# Fitting a nanobody to a helical patch of bacterioferritin

A surface that mixes charged and hydrocarbon side chains makes conflicting demands on a binder. Covering the hydrocarbon is favorable, but stripping water from a charged group is costly unless a partner compensates. The site considered here, on the iron-storage protein bacterioferritin, is such a mixture, with glutamates beside alanine, leucine and isoleucine on a largely helical surface.

Target sequence: MNKEIIIKHLNKSLTGELTSIRQYFLHSTILKDSGINKLAEKMKEELDEELEHANKLAERILLLKGIPNFQDTNEISKYDGKFTKDTIRKILEDNLKLEEEGLKDYREAISVAEKERDFVSVILLEELLKNEEEHYHWIEEQIALIELIGVENYLKTQM

Starting nanobody (VHH): EVQLVESGGGLVQPGGSLRLSCAASDYPLEDANTGWYRQAPGKGREFVAAIKRDGSTIYADSVKGRFTISRDNSKNTVYLQMNSLRAEDTAVYYCAAVVFLDPLSLYWGQGTQVTVSS

In silico complex, binder last:
């Protein structure tokens, strides 16, 4: 088992989770400040789940005698200080893109762990992949609802 | 190619009832978010009601308590039960569905006329 390549991919997924934590935190704060309270609370729930994912990844890296990388981050969603109807679409689309990137990283990590016969990492990563797919589908449902009923009606459901 | 066909429109007296149907072909509505819009002469389309894949419903304030949206998966049909109809409900009613393809795709029916008049 090549622990170095497994640790490298676990750390790539960890960086993705830490990026997601920062982005959902930002979005929860913006939405709460704007009075969109149900959506803000959902973003906080997503933040808490991503923290659990980051914890599990870091614990696995440590068990493999690796060093969890908390220094690297990816760019997150940018907020220009103007909350408009377009802000809601942007928040959801940016989160969907981030979830999509995370799914890609988890699938790659699973492939590597399988090749190296690290089956305990495979089980963990499959669990995390399933949870990330649920997050992706939830965001997709929100975007679909906006498309169907319009942003104004959607916002009324989220206050 | 998803096709939506509305039916059940017509002329009805104030206080009366109608049930509109939206039948879909080539896609199961249990896997779509489906809704009703209406358009009165000289006005834009306005949202009326929606039913999500999970069965939860959303209503415009103007129709709450009078209209009920429902779905029959065995007939691949979404219904709009319209009670206590008023003259201001007079419009062409359109069915719309968002299907979860990549990309998300929105489809419209051709509409059915509802006229509330003495």
């Amino acid at each position: 088992m090549n622990k170095e390549i497994i640790i490298k991919h676990l750390n790539k997924s960890l960086t993705g989770e830490l990026t997601s934590i920062r982005q959902y935190f930002l979005h929860s704060t913006i939405l709460k400040d704007s009075g969109i309270n149900k959506l803000a609370e959902k973003m906080k729930e997503e933040l808490d789940e991503e923290l659990e994912h980051a914890n599990k990844l870091a614990e696995r890296i440590l068990l493999l005698k690796g060093i969890p990388n908390f220094q690297d981050t990816n760019e997150i969603s940018k907020y220009d200080g103007k909350f408009t109807k377009d802000t809601i679409r942007k928040i959801l689309e940016d989160n969907l893109k981030l979830e999509e990137e995370g799914l890609k990283d988890y699938r790659e990590a699973i492939s590597v762990a399988e090749k190296e016969r690290d089956f305990v990492s495979v089980i963990l990563l499959e669990e995390l992949l399933k949870n990330e797919e649920e997050h992706y589908h939830w965001i997709e449902e929100q975007i679909a609802l906006i498309e169907l009923i319009g942003v104004e009606n959607y916002l009324k459901t989220q206050m | 190619e998803v096709q939506l066909v509305e039916s059940g429109g017509g002329l009805v007296q104030p206080g009366g009832s109608l049930r509109l149907s939206c039948a879909a072909s080539d896609y199961p509505l249990e896997d779509a978010n489906t809704g009703w819009y209406r358009q009165a002469p000289g006005k834009g389309r306005e949202f009326v009601a929606a039913i999500k894949r999970d069965g939860s419903t959303i209503y415009a304030d103007s129709v709450k308590g009078r209209f009920t949206i429902s779905r029959d998966n065995s007939k691949n049909t979404v219904y709009l039960q319209m009670n206590s109809l008023r003259a201001e409900d007079t419009a062409v009613y359109y069915c719309a569905a968002v299907v979860f393809l990549d990309p998300l795709s929105l489809y419209w029916g051709q509409g059915t006329q509802v006229t509330v008049s003495s």

Residues are numbered sequentially along each chain, not by an antibody convention. All structures and outcomes are computed, and experiments might show something different.

The nanobody meets the site with its three complementarity-determining loops, CDR1 to CDR3, and with its framework, where Tyr37 engages target Leu148 and Phe47 rests against target Ile149 and Asn153. Every mutation is made in the nanobody. Each mutant is built from, and compared with, the incumbent, meaning the best design so far.

## 1. T34K+G35K+R53L

In CDR1, Thr34 and Gly35 only graze target Leu148, while Arg53 in CDR2 forms a salt bridge with target Glu141. By the model's reckoning, this mutant is a far weaker binder than the incumbent. No reliable binding geometry emerges. Leucine cannot keep the salt bridge, and two long, charged side chains may fit poorly near a target leucine, but these effects cannot be separated.

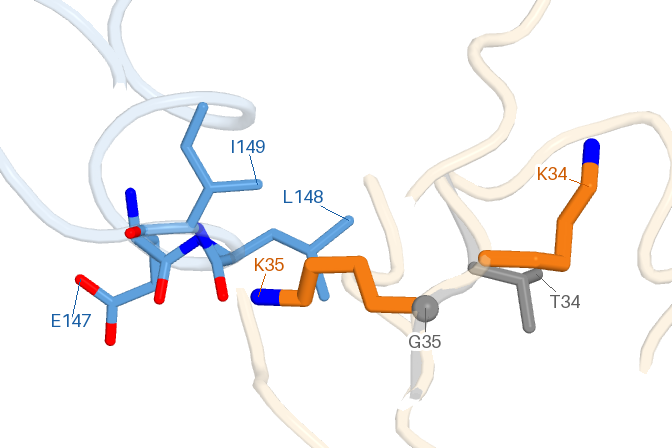
G35K and T34K, laid onto the earlier pose near target Glu147, Leu148 and Ile149, with old side chains gray, new ones orange and target residues blue. The close-ups each come from a single predicted structure, whose polar contacts are dashed; a bond that most other predictions lack is treated as absent in the text.

## 2. L104P

Leu104 in CDR3 lies against target Glu140, Ile143 and Ala144. Carrying L104P, the modelled complex appears less stable than the incumbent's. The mutant's position on the target is uncertain. Proline shortens the side chain and restricts the backbone, and either change might disturb the loop in this design.

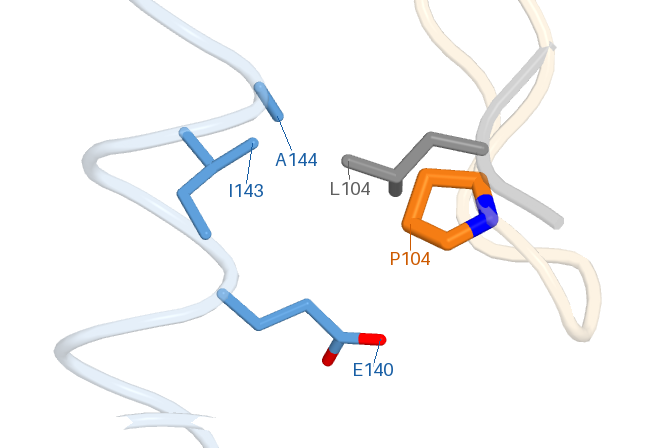
L104P beside target Glu140, Ile143 and Ala144.

## 3. L104V

Valine now replaces the same leucine, which touches target Glu140, Ile143 and Ala144. With L104V, the complex is predicted to form much less readily. The model finds no dependable arrangement for the pair. Valine is still nonpolar, so hydrophobicity alone seems insufficient here. Its branching next to the backbone may suit the loop poorly.

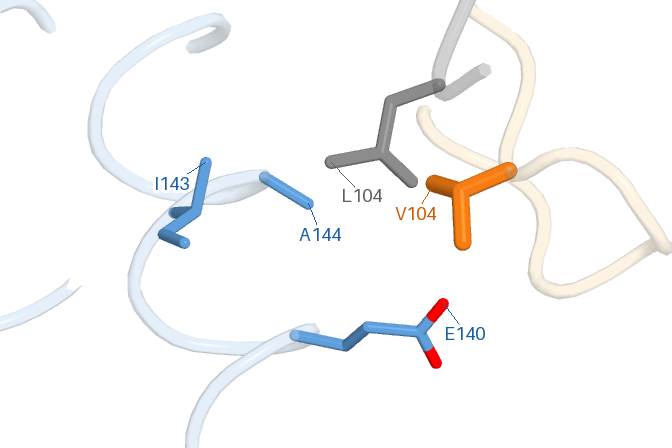
L104V with target Glu140, Ile143 and Ala144.

## 4. K52F+R53T+F100G

Lys52 in CDR2 leans on target Leu145, and Arg53 pairs with target Glu141. Phe100 in CDR3 covers target Glu140, Glu141 and Ala144. The model rates this mutant a far weaker binder than the incumbent, and cannot place it with confidence. Losing both a charge pair and a broad aromatic surface is a plausible cause, although the new ring at position 52 could also contribute.

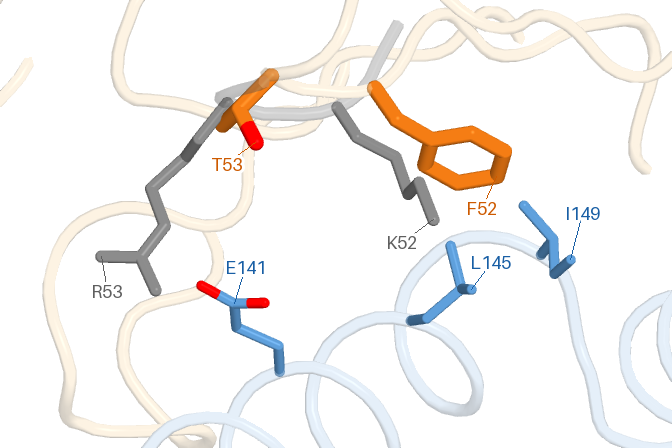
K52F and R53T near target Glu141, Leu145 and Ile149.

## 5. V98A

Val98 in CDR3 sits among target Ala144, Glu147 and Leu148. With alanine in its place, the computed complex appears much less stable, and no well-defined binding mode remains. The mutation removes just two methyl groups, which suggests that they fill an important space against the target helix.

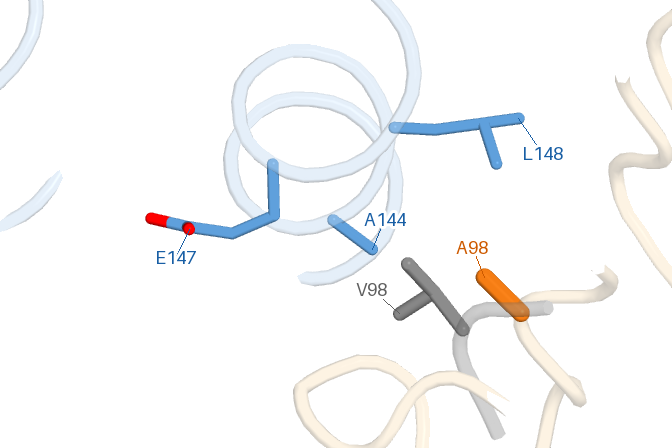
V98A facing target Ala144, Glu147 and Leu148.

## 6. L104K

This mutation puts a positive charge in place of Leu104, the neighbor of target Glu140, Ile143 and Ala144. The complex is expected to form much less readily, and its geometry is unresolved. A nearby glutamate does not guarantee a useful salt bridge. Lysine's charged tip may be poorly accommodated beside the target's isoleucine and alanine.

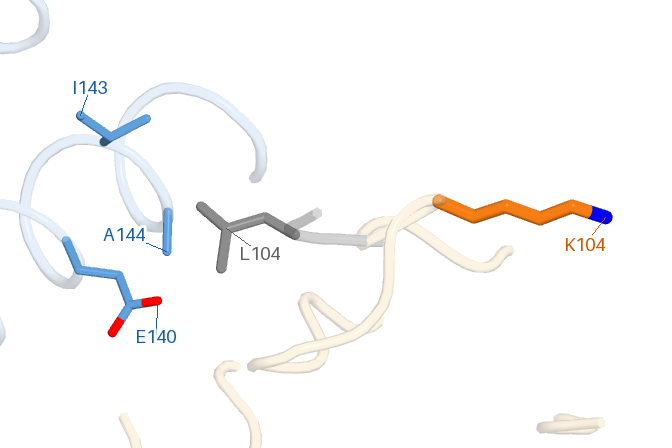
L104K, superimposed on the earlier pose, with target Glu140, Ile143 and Ala144.

## 7. A50S

Ala50 in CDR2 makes glancing contact with target Leu148 and Ile149. By the model's reckoning, the serine mutant binds more weakly than the incumbent. It has no trustworthy placement on the target. The added hydroxyl probably gives up water without finding a hydrogen-bond partner among these hydrocarbon side chains.

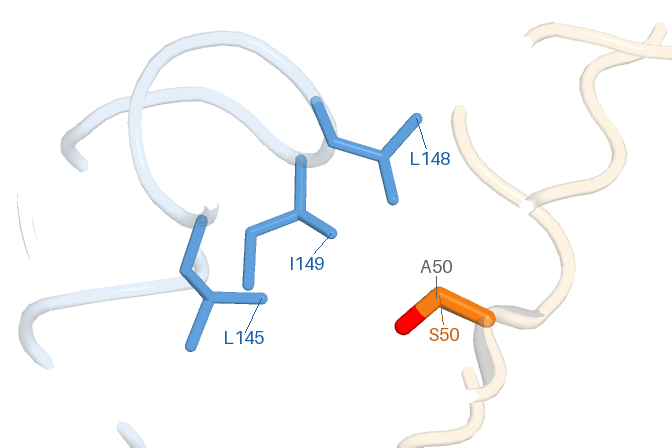
A50S, laid onto the earlier pose, near target Leu145, Leu148 and Ile149.

## 8. N33G

Asn33 in CDR1 makes a hydrogen bond to target Glu141. Carrying N33G, the modelled complex appears more stable, and this mutant becomes the incumbent. Gly33 merely brushes target Leu148, so new contacts hardly explain the gain. One possibility is that the polar amide costs more to bury than its hydrogen bond repays. Another is that glycine lets the backbone relax.

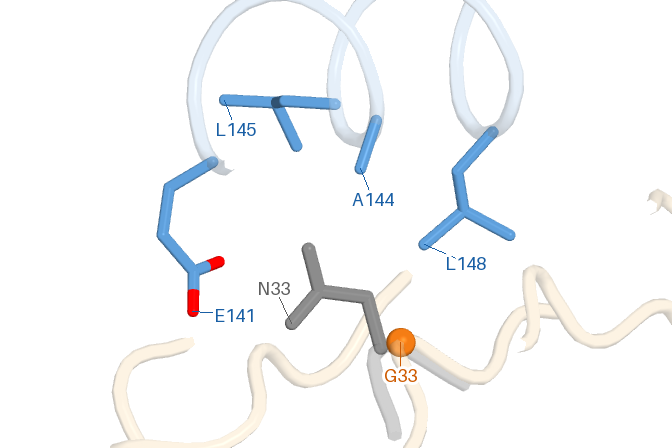
N33G among target Glu141, Ala144, Leu145 and Leu148.

## 9. T34Q+A96L+L104F

Thr34 in CDR1 and Ala96 in CDR3 each touch target Leu148 lightly, and Leu104 now rests against target Ile143 and Ala144. With these mutations, the complex is predicted to form much less readily. No convincing bound structure results. All three side chains grow, so crowding is a reasonable guess, though it cannot be traced to any one of them.

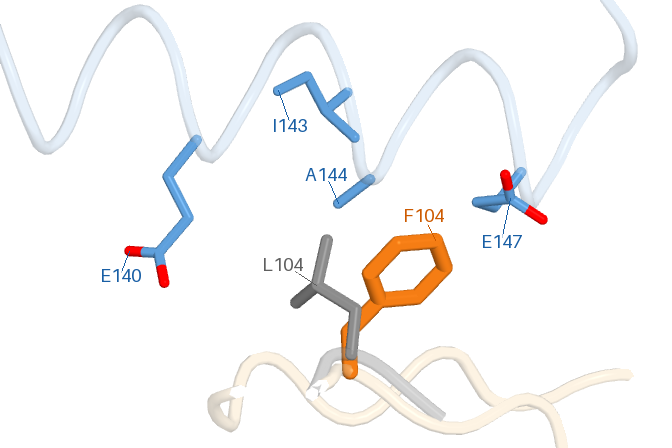
L104F, superimposed on the earlier pose, beside target Glu140, Ile143, Ala144 and Glu147.

## 10. G33T+R53H+L106R

Gly33 just reaches target Leu148, Arg53 pairs with target Glu141, and Leu106 in CDR3 skims target Glu147. The model judges this mutant a far weaker binder than the incumbent and leaves its orientation uncertain. Histidine, shorter and mostly neutral, is probably a poor substitute in the salt bridge. The polar group at position 33 and the charge at 106 may also be responsible.

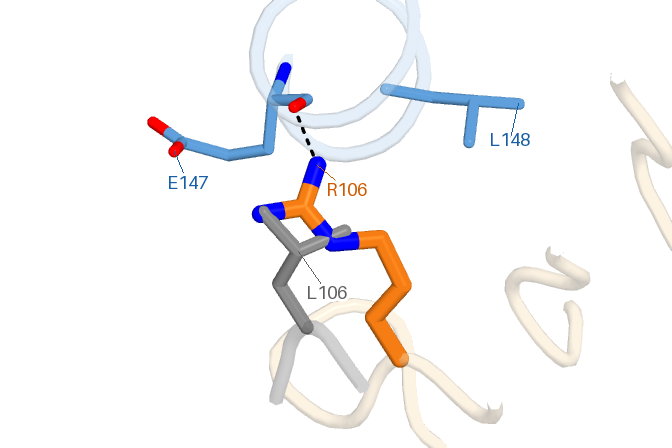
L106R near target Glu147 and Leu148.

## 11. V99L

Val99 in CDR3 has no persistent contact with the target. Carrying V99L, the computed complex appears much less stable than the incumbent's. Leu99 also stays clear of the target, and framework Asp61 gains a salt bridge with target Lys156. These contacts do not explain the loss, which may arise indirectly through the shape of the loop.

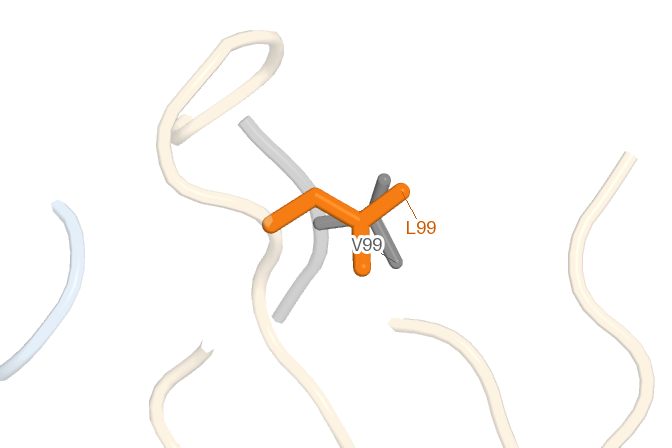
V99L, with no target residue close enough to be drawn.

## 12. L106I

Leu106, at the fringe of target Glu147, is exchanged for its isomer. With L106I, the complex is expected to form much less readily, and the model settles on no clear geometry. So slight a contact does not account for so large an effect. Moving the branch closer to the backbone may alter how CDR3 folds.

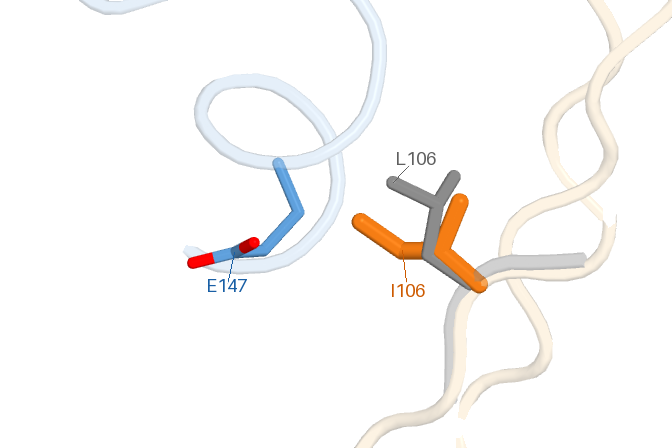
L106I, laid onto the earlier pose, beside target Glu147.

## 13. G33L+V99L+S105K

Gly33 grazes target Leu148, whereas Val99 and Ser105 in CDR3 make no lasting target contact. By the model's reckoning, this mutant is a stronger binder, and it becomes the incumbent with all three mutations.

Leu33 fits against target Glu141, Ala144 and Leu145. Leu99 and Lys105 remain off the interface, and binder Ala50 loses a contact with target Leu148. The new nonpolar packing at position 33 is the most visible explanation, but no mutant isolates it. V99L, so costly on its own, is tolerated in this combination.

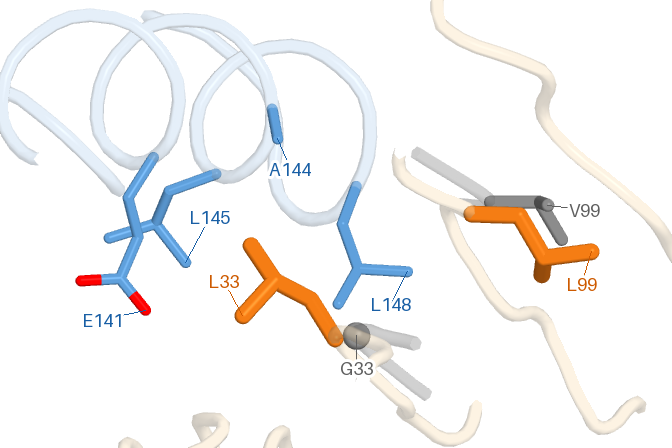
G33L and V99L, with target Glu141, Ala144, Leu145 and Leu148.

## 14. V98N

Val98, which contacts target Ala144, Glu147 and Leu148, is replaced by a polar residue of similar size. Carrying V98N, the modelled complex appears much less stable. Asn98 keeps only the contact with target Ala144. Binder Leu104 loses its hold on target Glu140 and Ala144, while binder Leu106 now meets target Leu148. Taken with V98A, this suggests that position 98 needs both bulk and nonpolar character.

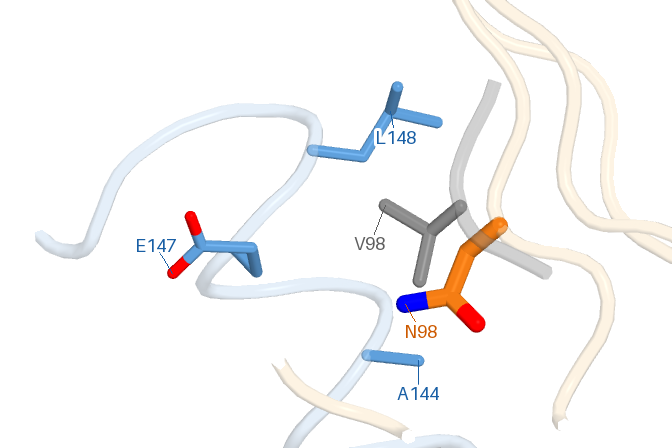
V98N facing target Ala144, Glu147 and Leu148.

## 15. L99A

Leu99 has no sustained contact with the target. With L99A, the complex is predicted to form about as readily as before, and the incumbent is retained. Ala99 likewise stays away from the target. The leucine therefore seems dispensable in this design, which makes it an unlikely source of the gain in mutant 13.

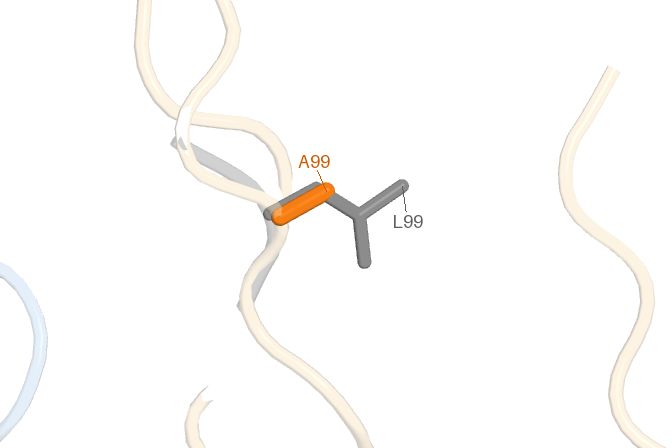
L99A, with no target residue near enough to be shown.

## 16. L33N+I58T+F100W

Leu33 contacts target Glu141, Ala144 and Leu145, and Ile58 in CDR2 contacts target Leu145, Ile149 and Thr157. Phe100 covers target Glu140, Glu141 and Ala144. The model rates this mutant a far weaker binder than the incumbent.

The nanobody adopts a different pose. Asn33 lies against target Leu148 and hydrogen-bonds to its backbone, Thr58 only brushes target Glu147, and Trp100 has no consistent target contact. Making two nonpolar positions polar while enlarging a third probably undermines the original fit, though the individual costs are unknown.

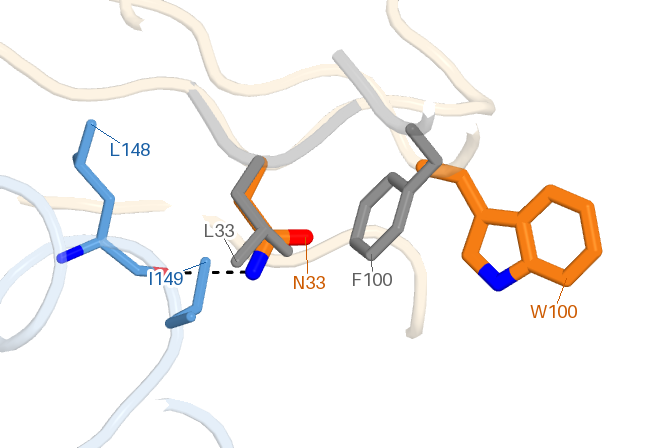
L33N and F100W near target Leu148 and Ile149, with the old binder laid onto the new pose.

## 17. L104P

In the present incumbent, Leu104 touches target Glu140 and Ala144. Carrying L104P, the computed complex appears more stable, and this mutant becomes the incumbent. Pro104 keeps only the Glu140 contact, so added packing is not the explanation.

The same mutation was unfavorable in mutant 2, before positions 33, 99 and 105 had changed. Proline may now hold CDR3 in a useful shape, with Leu33 supplying contact to target Ala144. A mutation's effect can depend on the sequence around it.

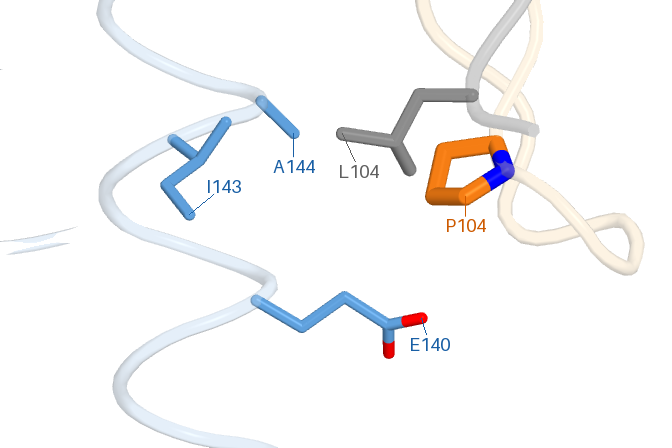
L104P next to target Glu140, Ile143 and Ala144.

## 18. L33F+K52R+R53K

Leu33 lies against target Glu141, Ala144 and Leu145, Lys52 leans on target Leu145, and Arg53 pairs with target Glu141. With these mutations, the complex is expected to form less readily. Phe33 keeps the leucine's partners, and Lys53 both touches Glu141 and preserves the salt bridge. Arg52, however, only grazes target Leu145 and Thr157. Looser packing there may contribute, as may a poorer fit at either of the other positions.

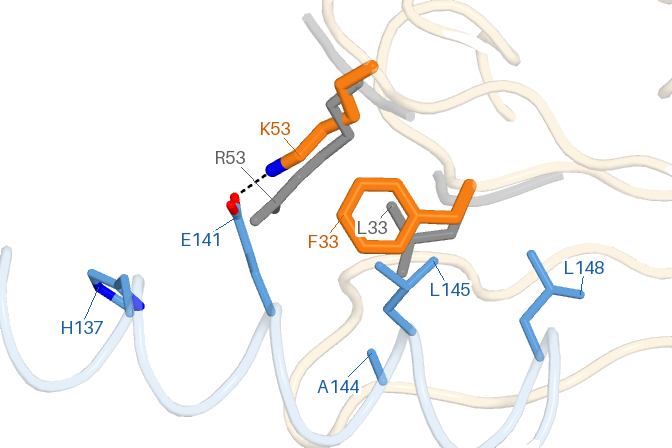
L33F and R53K, with target His137, Glu141, Ala144, Leu145 and Leu148.

## The resulting design

The best design is mutant 17, which differs from the start by N33L+V99L+L104P+S105K. It is predicted to bind far more strongly than the starting nanobody, and its interface is modelled with confidence.

Final sequence: EVQLVESGGGLVQPGGSLRLSCAASDYPLEDALTGWYRQAPGKGREFVAAIKRDGSTIYADSVKGRFTISRDNSKNTVYLQMNSLRAEDTAVYYCAAVLFLDPPKLYWGQGTQVTVSS

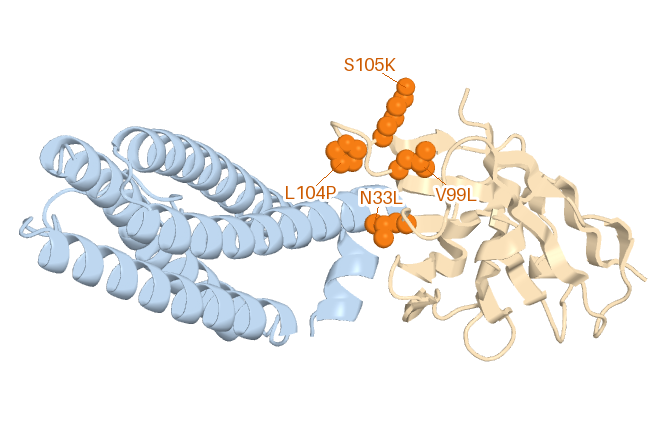
The whole final complex, with the target pale blue, the binder pale orange and side chains that differ from the start as orange spheres.

## What this target wants from a binder

The predictions favor close nonpolar coverage of target Ala144, Leu145, Leu148 and Ile149. The clearest evidence concerns binder Val98, which meets Ala144 and Leu148 and tolerates neither alanine nor asparagine. Binder Leu33, Phe47, Ile58 and Phe100, along with the side chain of Lys52, extend this coverage, although their separate contributions are untested. At position 33 the best design has leucine, and even glycine is preferred to the original asparagine.

Polar contacts complete the modelled interface. Binder Arg53 pairs with target Glu141, Asp61 pairs with target Lys156, and Tyr37 hydrogen-bonds to the backbone of target Leu148. Every mutant that replaces Arg53 fares worse, but each also carries other mutations.

The predictions argue against shrinking Val98, placing polar groups at positions 50 and 98, or putting valine or lysine at 104. Proline is favored at 104 only in the later sequence, and leucine is preferred to isoleucine at 106. CDR3 residues that scarcely meet the target can still matter greatly, so mutations in this loop are best judged in the design that will carry them.